# Mutating a nanobody against UPF0201 protein GU361_03615

The target was UPF0201 protein GU361_03615 from Thermoprotei, possibly a single domain of it, and the binder was a 124-residue nanobody.

Target sequence: MQWRVIVEVPLRKTEDEGKILELINKIMDPDEVTIEESGVEKVVIAKARCLSSLSKLFSSLRRERILDATRKRLRSGVKGDTIIFMIHKQALVVGRVSLVDDIRESPLGAVVVKIQYPDPMKVIDWLAPPTSQGKPIYQGGLPENDCVS

Starting nanobody sequence: QVQLQESGGGLVQAGDSLRLSCAASGRTFSINSMGWFRQAPGKEREFVAGINLRLPIFHYADFVKGRFTISRDNVKNTVYLQMNSLKPEDTAVYYCAATRREVFSSDEEKIDYWGQGTQVTVSS

Predicted starting complex, target first:
């Protein structure tokens, strides 16, 4: 099954699965969550069929006024039909969205976000449109065919 | 307060499949997740898989990746473990378990209710 949004969060031995679910819910409304174990390591994987599942992230980017920086990071994270970027895990615990370039910038691992859509720039224009003086110049709408079929 | 009844165990050949079932009865509104542990002869009991009873939240041990699938009947208080490509190393007593937690824990000390177990034997 193909997904529009996949969020992966490492779960440290000392961390509670419920707290990681709360963290994910700050940026996304998942349709499915799986906890996978690999030795002593765990990863919480949240998946959604629709781009609109990111409405909380959408709102946070505007509230934090980080659209310009976010746009740059999203564009650099495009690989084919997929956008990959990372959010600082500890900052998100306190409700702040802070994008990182290197997983080492987030000591307990990064929140990895993967967005799949045939035209990634339409997603970027929706999430992080270009700005002038901190305000969007043009607010693109939610892309068509928001959900996988 | 909650009783768990496993079924579906038995003797099979390597490469075969089996489907285990676990039916919960009693005060089932008090549990939020169910799953499976197993104990092979001479070994400690180990986590296999778990599922939330109302939300699509799954938990799998590393060793079952791609071979075992946990599911539930949304109408009944029943969970299933589909075991494919069975190996002699899968021989164990399989225990159904239930917990009040949203995520079924791999730590057996966090399990609230246990079934009696069902024997699965996989011969070469």
């Amino acid at each position: 099954m193909q997904w529009r949004v996949i969020v992966e969060v490492p779960l440290r031995k000392t961390e509670d699965e419920g707290k990681i679910l709360e963290l994910i819910n700050k940026i996304m409304d998942p349709d499915e969550v799986t906890i996978e174990e690999s030795g002593v390591e765990k990863v919480v994987i949240a998946k959604a069929r629709c781009l609109s599942s990111l409405s909380k992230l959408f709102s946070s980017l505007r509230r934090e006024r980080i659209l310009d920086a976010t746009r740059k990071r999203l564009r650099s994270g495009v690989k084919g039909d997929t956008i990959i970027f990372m959010i600082h895990k500890q900052a998100l615990v306190v409700g702040r969205v802070s994008l990182v370039d290197d997983i080492r910038e987030s000591p307990l691992g990064a929140v990895v976000v993967k967005i799949q859509y045939p035209d990634p720039m339409k997603v970027i224009d929706w999430l992080a449109p270009p700005t002038s003086q901190g305000k969007p110049i043009y607010q693109g709408g939610l892309p068509e065919n928001d959900c996988v079929s | 307060q909650v009783q768990l009844q496993e079924s579906g165990g038995g003797l099979v050949q390597a490469g075969d499949s089996l489907r285990l079932s676990c039916a919960a009865s009693g005060r089932t509104f008090s549990i939020n997740s169910m799953g499976w542990f197993r104990q092979a002869p001479g070994k400690e009991r180990e986590f296999v898989a778990g599922i939330n009873l109302r939300l699509p939240i799954f938990h799998y041990a590393d060793f079952v990746k791609g071979r075992f699938t946990i599911s539930r009947d949304n109408v009944k208080n029943t969970v299933y473990l589909q075991m494919n490509s069975l190996k002699p190393e899968d021989t164990a007593v399989y225990y159904c378990a239930a917990t009040r937690r949203e995520v079924f824990s791999s730590d057996e000390e966090k399990i609230d209710y246990w079934g009696q177990g069902t024997q699965v034997t996989v011969s070469s």

The site comprised a target strand running from Asp31 to Glu37, nearby Lys42, and Asp16 with the helix that follows it. The nanobody's CDR2 and adjoining framework lay along the strand, forming backbone hydrogen bonds with target Val33 and Ile35, while CDR3 reached toward the helix. Residues are numbered sequentially along each chain, not by an antibody scheme.

All structures and binding outcomes here came from computational prediction, not measurement. Each trial mutated the working design, meaning the best nanobody so far, and was compared with it.

## Trial 1

Pro56→Trp and His59→Ile were made in CDR2. Pro56 had packed against target Glu32 and bonded through its backbone to Val33; His59 had touched target Ile35 and hydrogen-bonded to Glu37.

Predicted affinity was much lower, with no reliable binding pose. Isoleucine cannot make histidine's side-chain hydrogen bond, and tryptophan may have crowded the strand, but either could have been responsible.

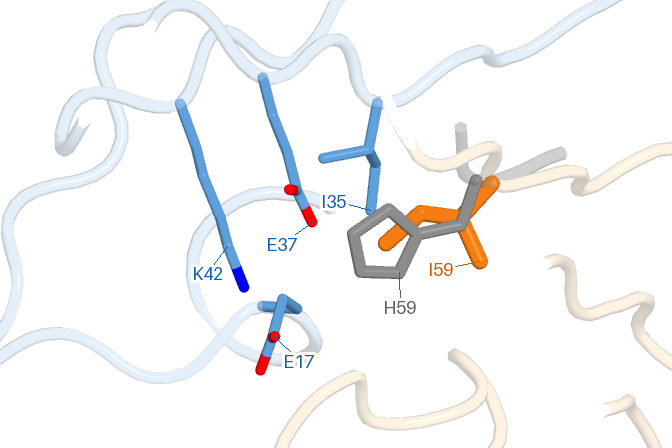
His59→Ile near target Glu17, Ile35, Glu37 and Lys42, with the old side chain gray, the new one orange and target residues blue. In every panel, a dashed line is a polar contact in that particular model; the text follows the consensus of the predictions, so the two can differ.

## Trial 2

In CDR3, Arg101→Gly and Val103→Leu replaced a salt-bridge partner of target Asp16 and a residue resting on target Glu17 and Ile35.

The pair gave much lower predicted affinity and an uncertain placement. Glycine removed the charge and may have loosened the loop, while leucine may have fitted poorly.

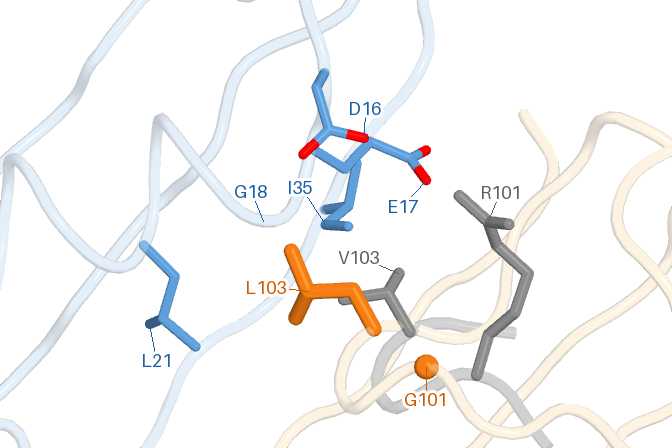
Arg101→Gly and Val103→Leu beside target Asp16, Glu17, Leu21 and Ile35.

## Trial 3

Ile57→Trp in CDR2 accompanied Ser106→Tyr in CDR3. Ile57 had grazed target Leu21, Val33 and Ile35, and Ser106 had hydrogen-bonded to target Glu37 and Lys42.

Predicted affinity fell sharply, and no dependable complex emerged. One or both of the large rings may have lacked room.

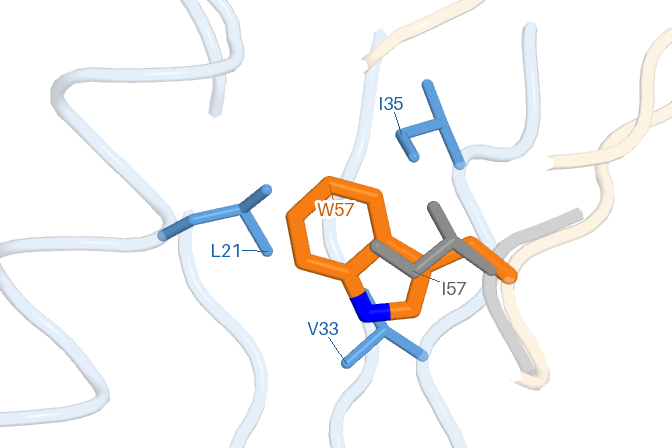
Ile57→Trp, overlaid on the earlier pose, with target Leu21, Val33 and Ile35.

## Trial 4

Phe58→Leu changed a CDR2 residue that had packed on target Glu32 and made backbone hydrogen bonds with Val33 and Ile35.

Predicted affinity was lower. Leu58 kept both bonds but lost the packing, suggesting that a flat ring covered the glutamate's carbon chain better than a branched side chain could.

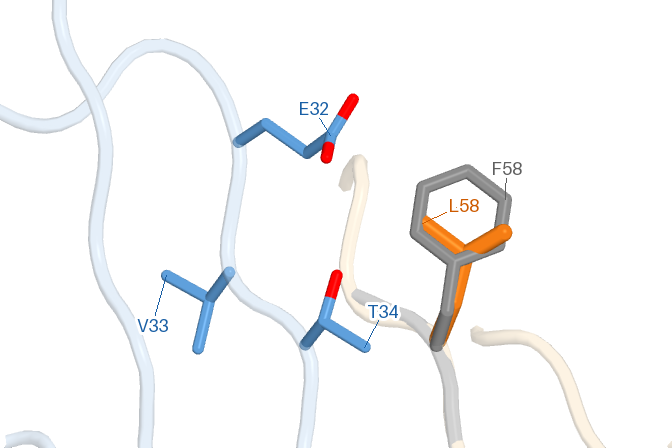
Phe58→Leu against target Glu32, Val33 and Thr34.

## Trial 5

Arg101→Gly and Ser106→Tyr altered the residues that had bonded to target Asp16 and to target Glu37 and Lys42, respectively.

The variant had much lower predicted affinity and could not be placed with confidence. Disturbing two polar attachments probably unsettled CDR3, though their separate costs remained unknown.

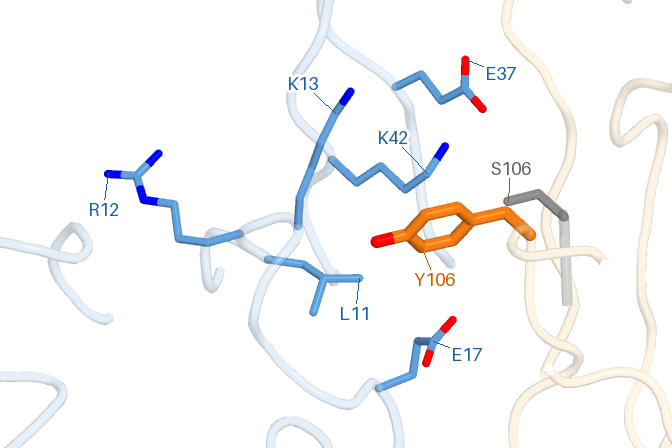
Ser106→Tyr among target Lys13, Glu17, Glu37 and Lys42.

## Trial 6

Asn52→Gln was paired with Val103→Leu. Asn52, in CDR2, had made no consistent target contact, whereas Val103 had touched target Glu17 and Ile35.

Predicted affinity dropped far below the working design's, leaving no trustworthy pose. Leucine at 103 was a suspect for the second time, although glutamine could have changed the shape of CDR2.

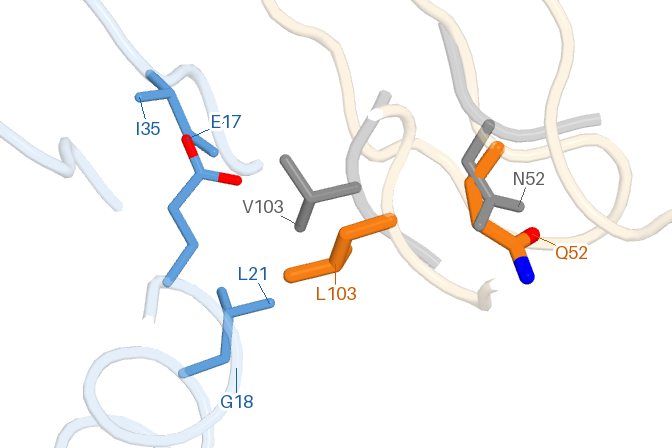
Asn52→Gln and Val103→Leu with target Glu17, Gly18, Leu21 and Ile35.

## Trial 7

Ile57→Val and Phe58→Tyr changed neighbours in CDR2. Ile57 had brushed target Leu21, Val33 and Ile35; Phe58 had covered target Glu32 while pairing with the strand's backbone.

Predicted affinity was higher, and both mutations entered the working design. Val57 packed on target Val33, and Tyr58 kept the old contacts while adding target Thr34. Binder Tyr60 gained a backbone hydrogen bond to target Glu37, though Ser106 lost its bond to target Lys42. Together, the mutations seemed to seat the nanobody better along the strand.

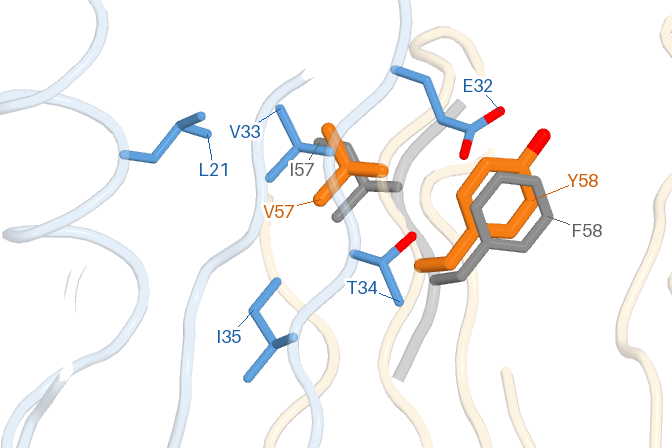
Ile57→Val and Phe58→Tyr beside target Leu21 and Glu32 through Ile35.

## Trial 8

Next came Tyr58→Val and His59→Asn. Tyr58 had packed on target Glu32 and Thr34, and His59 on target Ile35 and Glu37, also hydrogen-bonding to the latter.

Predicted affinity was far lower, and the pose was unresolved. Losing two rings probably left too little surface against the strand.

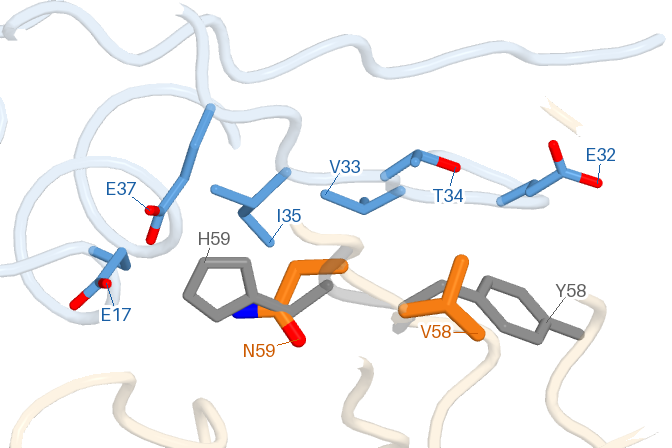
Tyr58→Val and His59→Asn, overlaid on the earlier pose, along target Glu32 through Ile35 and Glu37.

## Trial 9

Val57→Ile was combined with Val103→Leu. Val57 had rested on target Val33, and Val103 on target Glu17 and Ile35.

Much lower predicted affinity resulted. Ile57 still touched target Val33, Leu103 added target Leu21, and Arg101 and Ser106 regained bonds to target Asp16 and Lys42. However, binder Tyr58 and Tyr60 lost target Thr34, and Tyr60 lost its backbone bond to Glu37. The nanobody may have shifted on the strand, but the contacts did not clearly explain so large a drop.

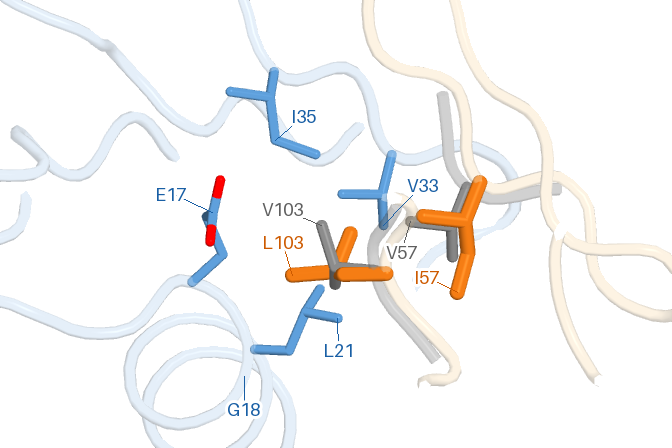
Val57→Ile and Val103→Leu with target Glu17, Leu21, Val33 and Ile35.

## Trial 10

Val57→Pro replaced the residue packed against target Val33.

This alone made predicted affinity much lower, with no credible pose. Proline lacks a backbone NH and restricts backbone angles, so it probably distorted the segment that paired with the target strand.

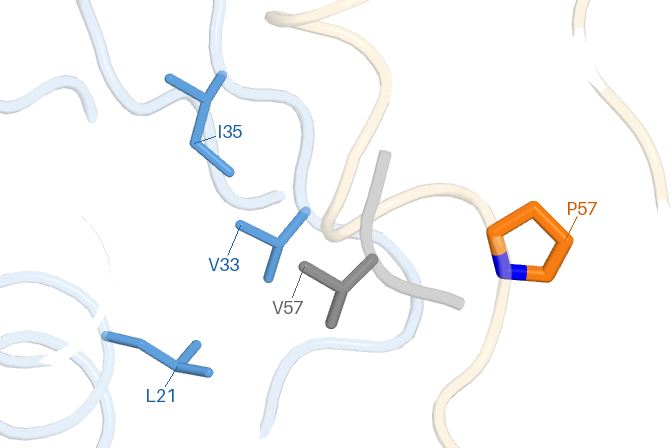
Val57→Pro, overlaid on the earlier pose, near target Leu21, Val33 and Ile35.

## Trial 11

Tyr58→Leu and Val103→Leu changed the residues touching target Glu32 and Thr34, and target Glu17 and Ile35, respectively.

Predicted affinity declined steeply, and the binding position was uncertain. Leucine at 58 had already been costly alone, so losing the ring likely contributed, perhaps compounded by Leu103.

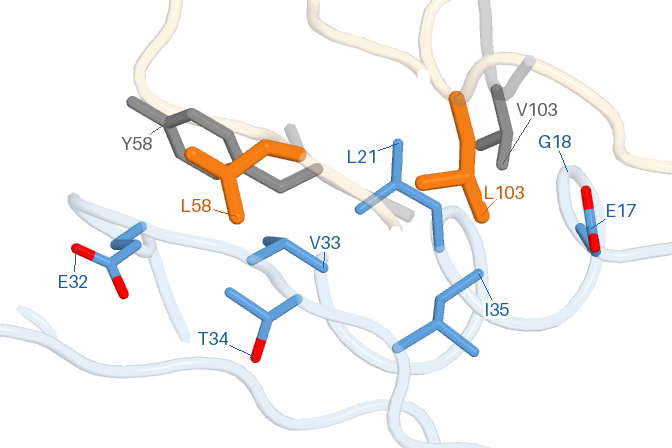
Tyr58→Leu and Val103→Leu with target Glu17, Leu21, Glu32, Thr34 and Ile35.

## Trial 12

Pro56→Leu was made with Arg101→Asn. Pro56 had packed on target Asp31 and Glu32 and bonded to the Val33 backbone; Arg101 by then only skimmed target Asp16.

Predicted affinity came out much lower, without a reliable pose. Leucine may have suited its acidic neighbours poorly, or losing arginine's charge may have mattered even without a steady salt bridge.

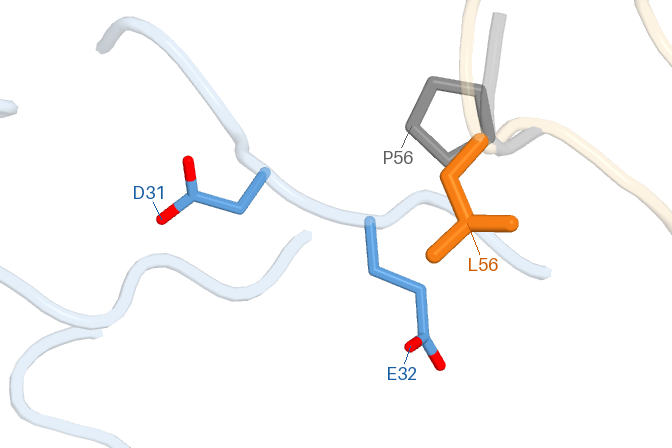
Pro56→Leu next to target Asp31 and Glu32.

## Trial 13

Pro56→Lys changed that same neighbour of target Asp31, Glu32 and Val33, this time alone.

Predicted affinity rose, and Lys56 joined the working design. It kept the Glu32 packing and Val33 backbone bond but no longer packed on Asp31, while framework Asp62 gained a hydrogen bond to the backbone of target Gly39. Lysine formed no salt bridge, so general attraction to the acidic strand was a plausible explanation.

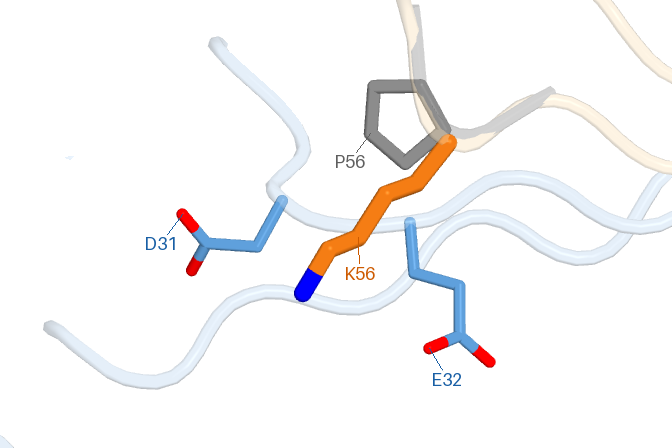
Pro56→Lys next to target Asp31 and Glu32.

## Trial 14

Val103→Ser and Ser106→Tyr were tested together. Val103 had been packing on target Glu17 and Leu21, with Ser106 bonding to target Glu37 and Lys42.

Predicted affinity was much lower, and no convincing pose remained. Serine offered less nonpolar surface for the helix, and tyrosine may have been too large between the charged residues.

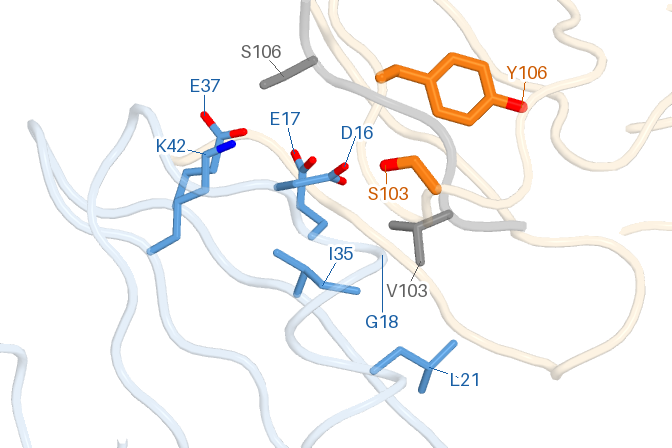
Val103→Ser and Ser106→Tyr, overlaid on the earlier pose, with target Glu17, Leu21, Glu37 and Lys42.

## Trial 15

Leu55→Arg and Val57→Ile both lay in CDR2. Leu55 had lacked a stable target contact, and Val57 had packed on target Val33.

The pair had higher predicted affinity and was carried forward. Arg55 lightly touched target Pro30, and Ile57 retained Val33. Binder His59 switched its hydrogen bond from target Glu37 to Lys42, Glu102 packed on target Leu21, and Ser106 bonded to target Glu17. Tyr58 lost target Thr34, and Asp62 lost target Gly39.

Extra positive charge near the acidic strand may have helped, though neither mutation was isolated. Ile57's acceptability here also pointed toward Leu103 as the problem in trial 9.

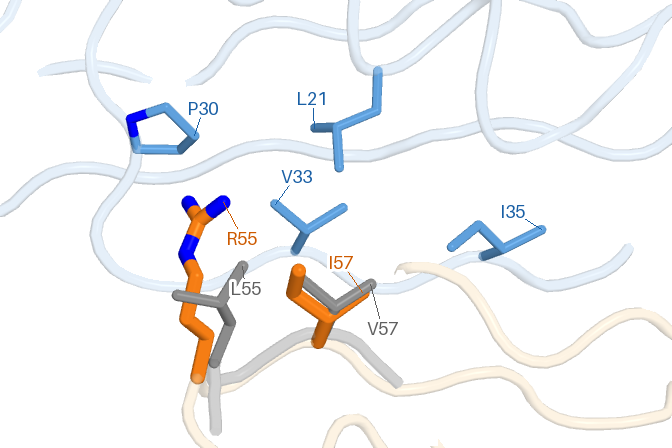
Leu55→Arg and Val57→Ile near target Leu21, Pro30, Val33 and Ile35.

## Trial 16

Lys56→His was paired with Ser106→Trp. Lys56 had contacted target Glu32 and Val33, and Ser106 had hydrogen-bonded to target Glu17 and Lys42.

A large fall in predicted affinity followed, with no dependable pose. Histidine is mostly uncharged at neutral pH, and tryptophan probably could not fit where serine had; either might account for the loss.

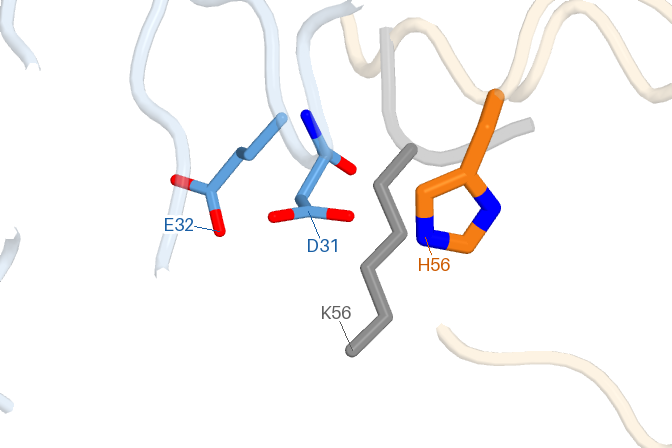
Lys56→His beside target Asp31 and Glu32.

## Trial 17

Val103→His replaced the CDR3 residue packed on target Glu17.

Predicted affinity was far lower. His103 still touched Glu17, but binder Glu102 lost target Leu21, and His59 lost target Glu17 and Lys42 while regaining its bond to Glu37. The larger, polar ring apparently disturbed the surrounding contacts.

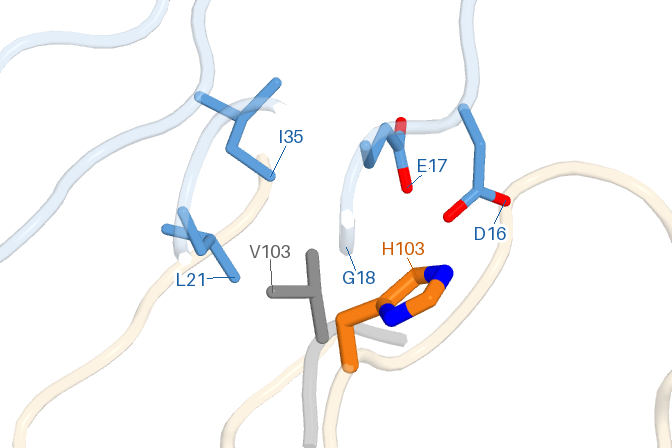
Val103→His among target Asp16, Glu17, Gly18, Leu21 and Ile35.

## The final design

The best design came from trial 15. It carried Leu55→Arg, Pro56→Lys and Phe58→Tyr, with position 57 back to isoleucine. Its modelled interface was confident, and its predicted affinity was much higher than the starting nanobody's.

Final sequence: QVQLQESGGGLVQAGDSLRLSCAASGRTFSINSMGWFRQAPGKEREFVAGINLRRKIYHYADFVKGRFTISRDNVKNTVYLQMNSLKPEDTAVYYCAATRREVFSSDEEKIDYWGQGTQVTVSS

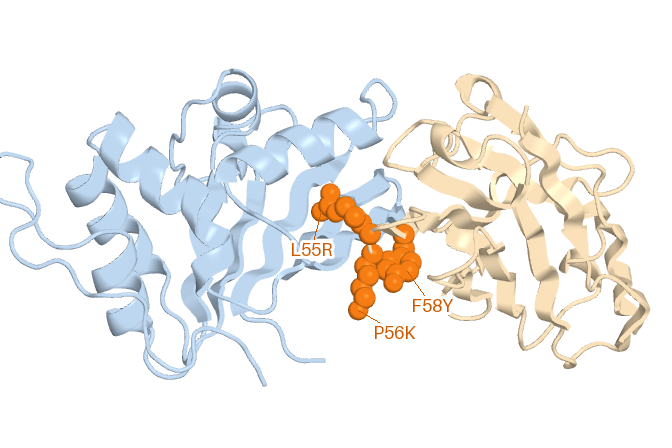
The final complex, with the target pale blue, the binder pale orange and side chains differing from the start as orange spheres.

## What this target wants

The predictions favored an intact backbone pairing of binder residues 56, 58 and 60 with target Val33 and Ile35. Along it, they favored lysine at 56 beside the acidic residues, valine or isoleucine at 57 against target Val33, and an aromatic ring at 58 over target Glu32. Arginine at 55 and tyrosine at 58 each appeared in an improved pair. His59 supplied both packing and a hydrogen bond, and framework Asp62 rested on target Glu37.

In CDR3, the favored design placed Arg101 and Lys110 in salt bridges with target Asp16, Glu102 against target Leu21, compact Val103 against target Glu17, and small, polar Ser106 between target Glu17 and Lys42.

The clearest changes to avoid, each predicted to weaken binding on its own, were proline at 57, leucine at 58 and histidine at 103. Leucine or serine at 103, large rings at 106, and replacements of His59 or Arg101 also fared poorly, but were only tested alongside other mutations.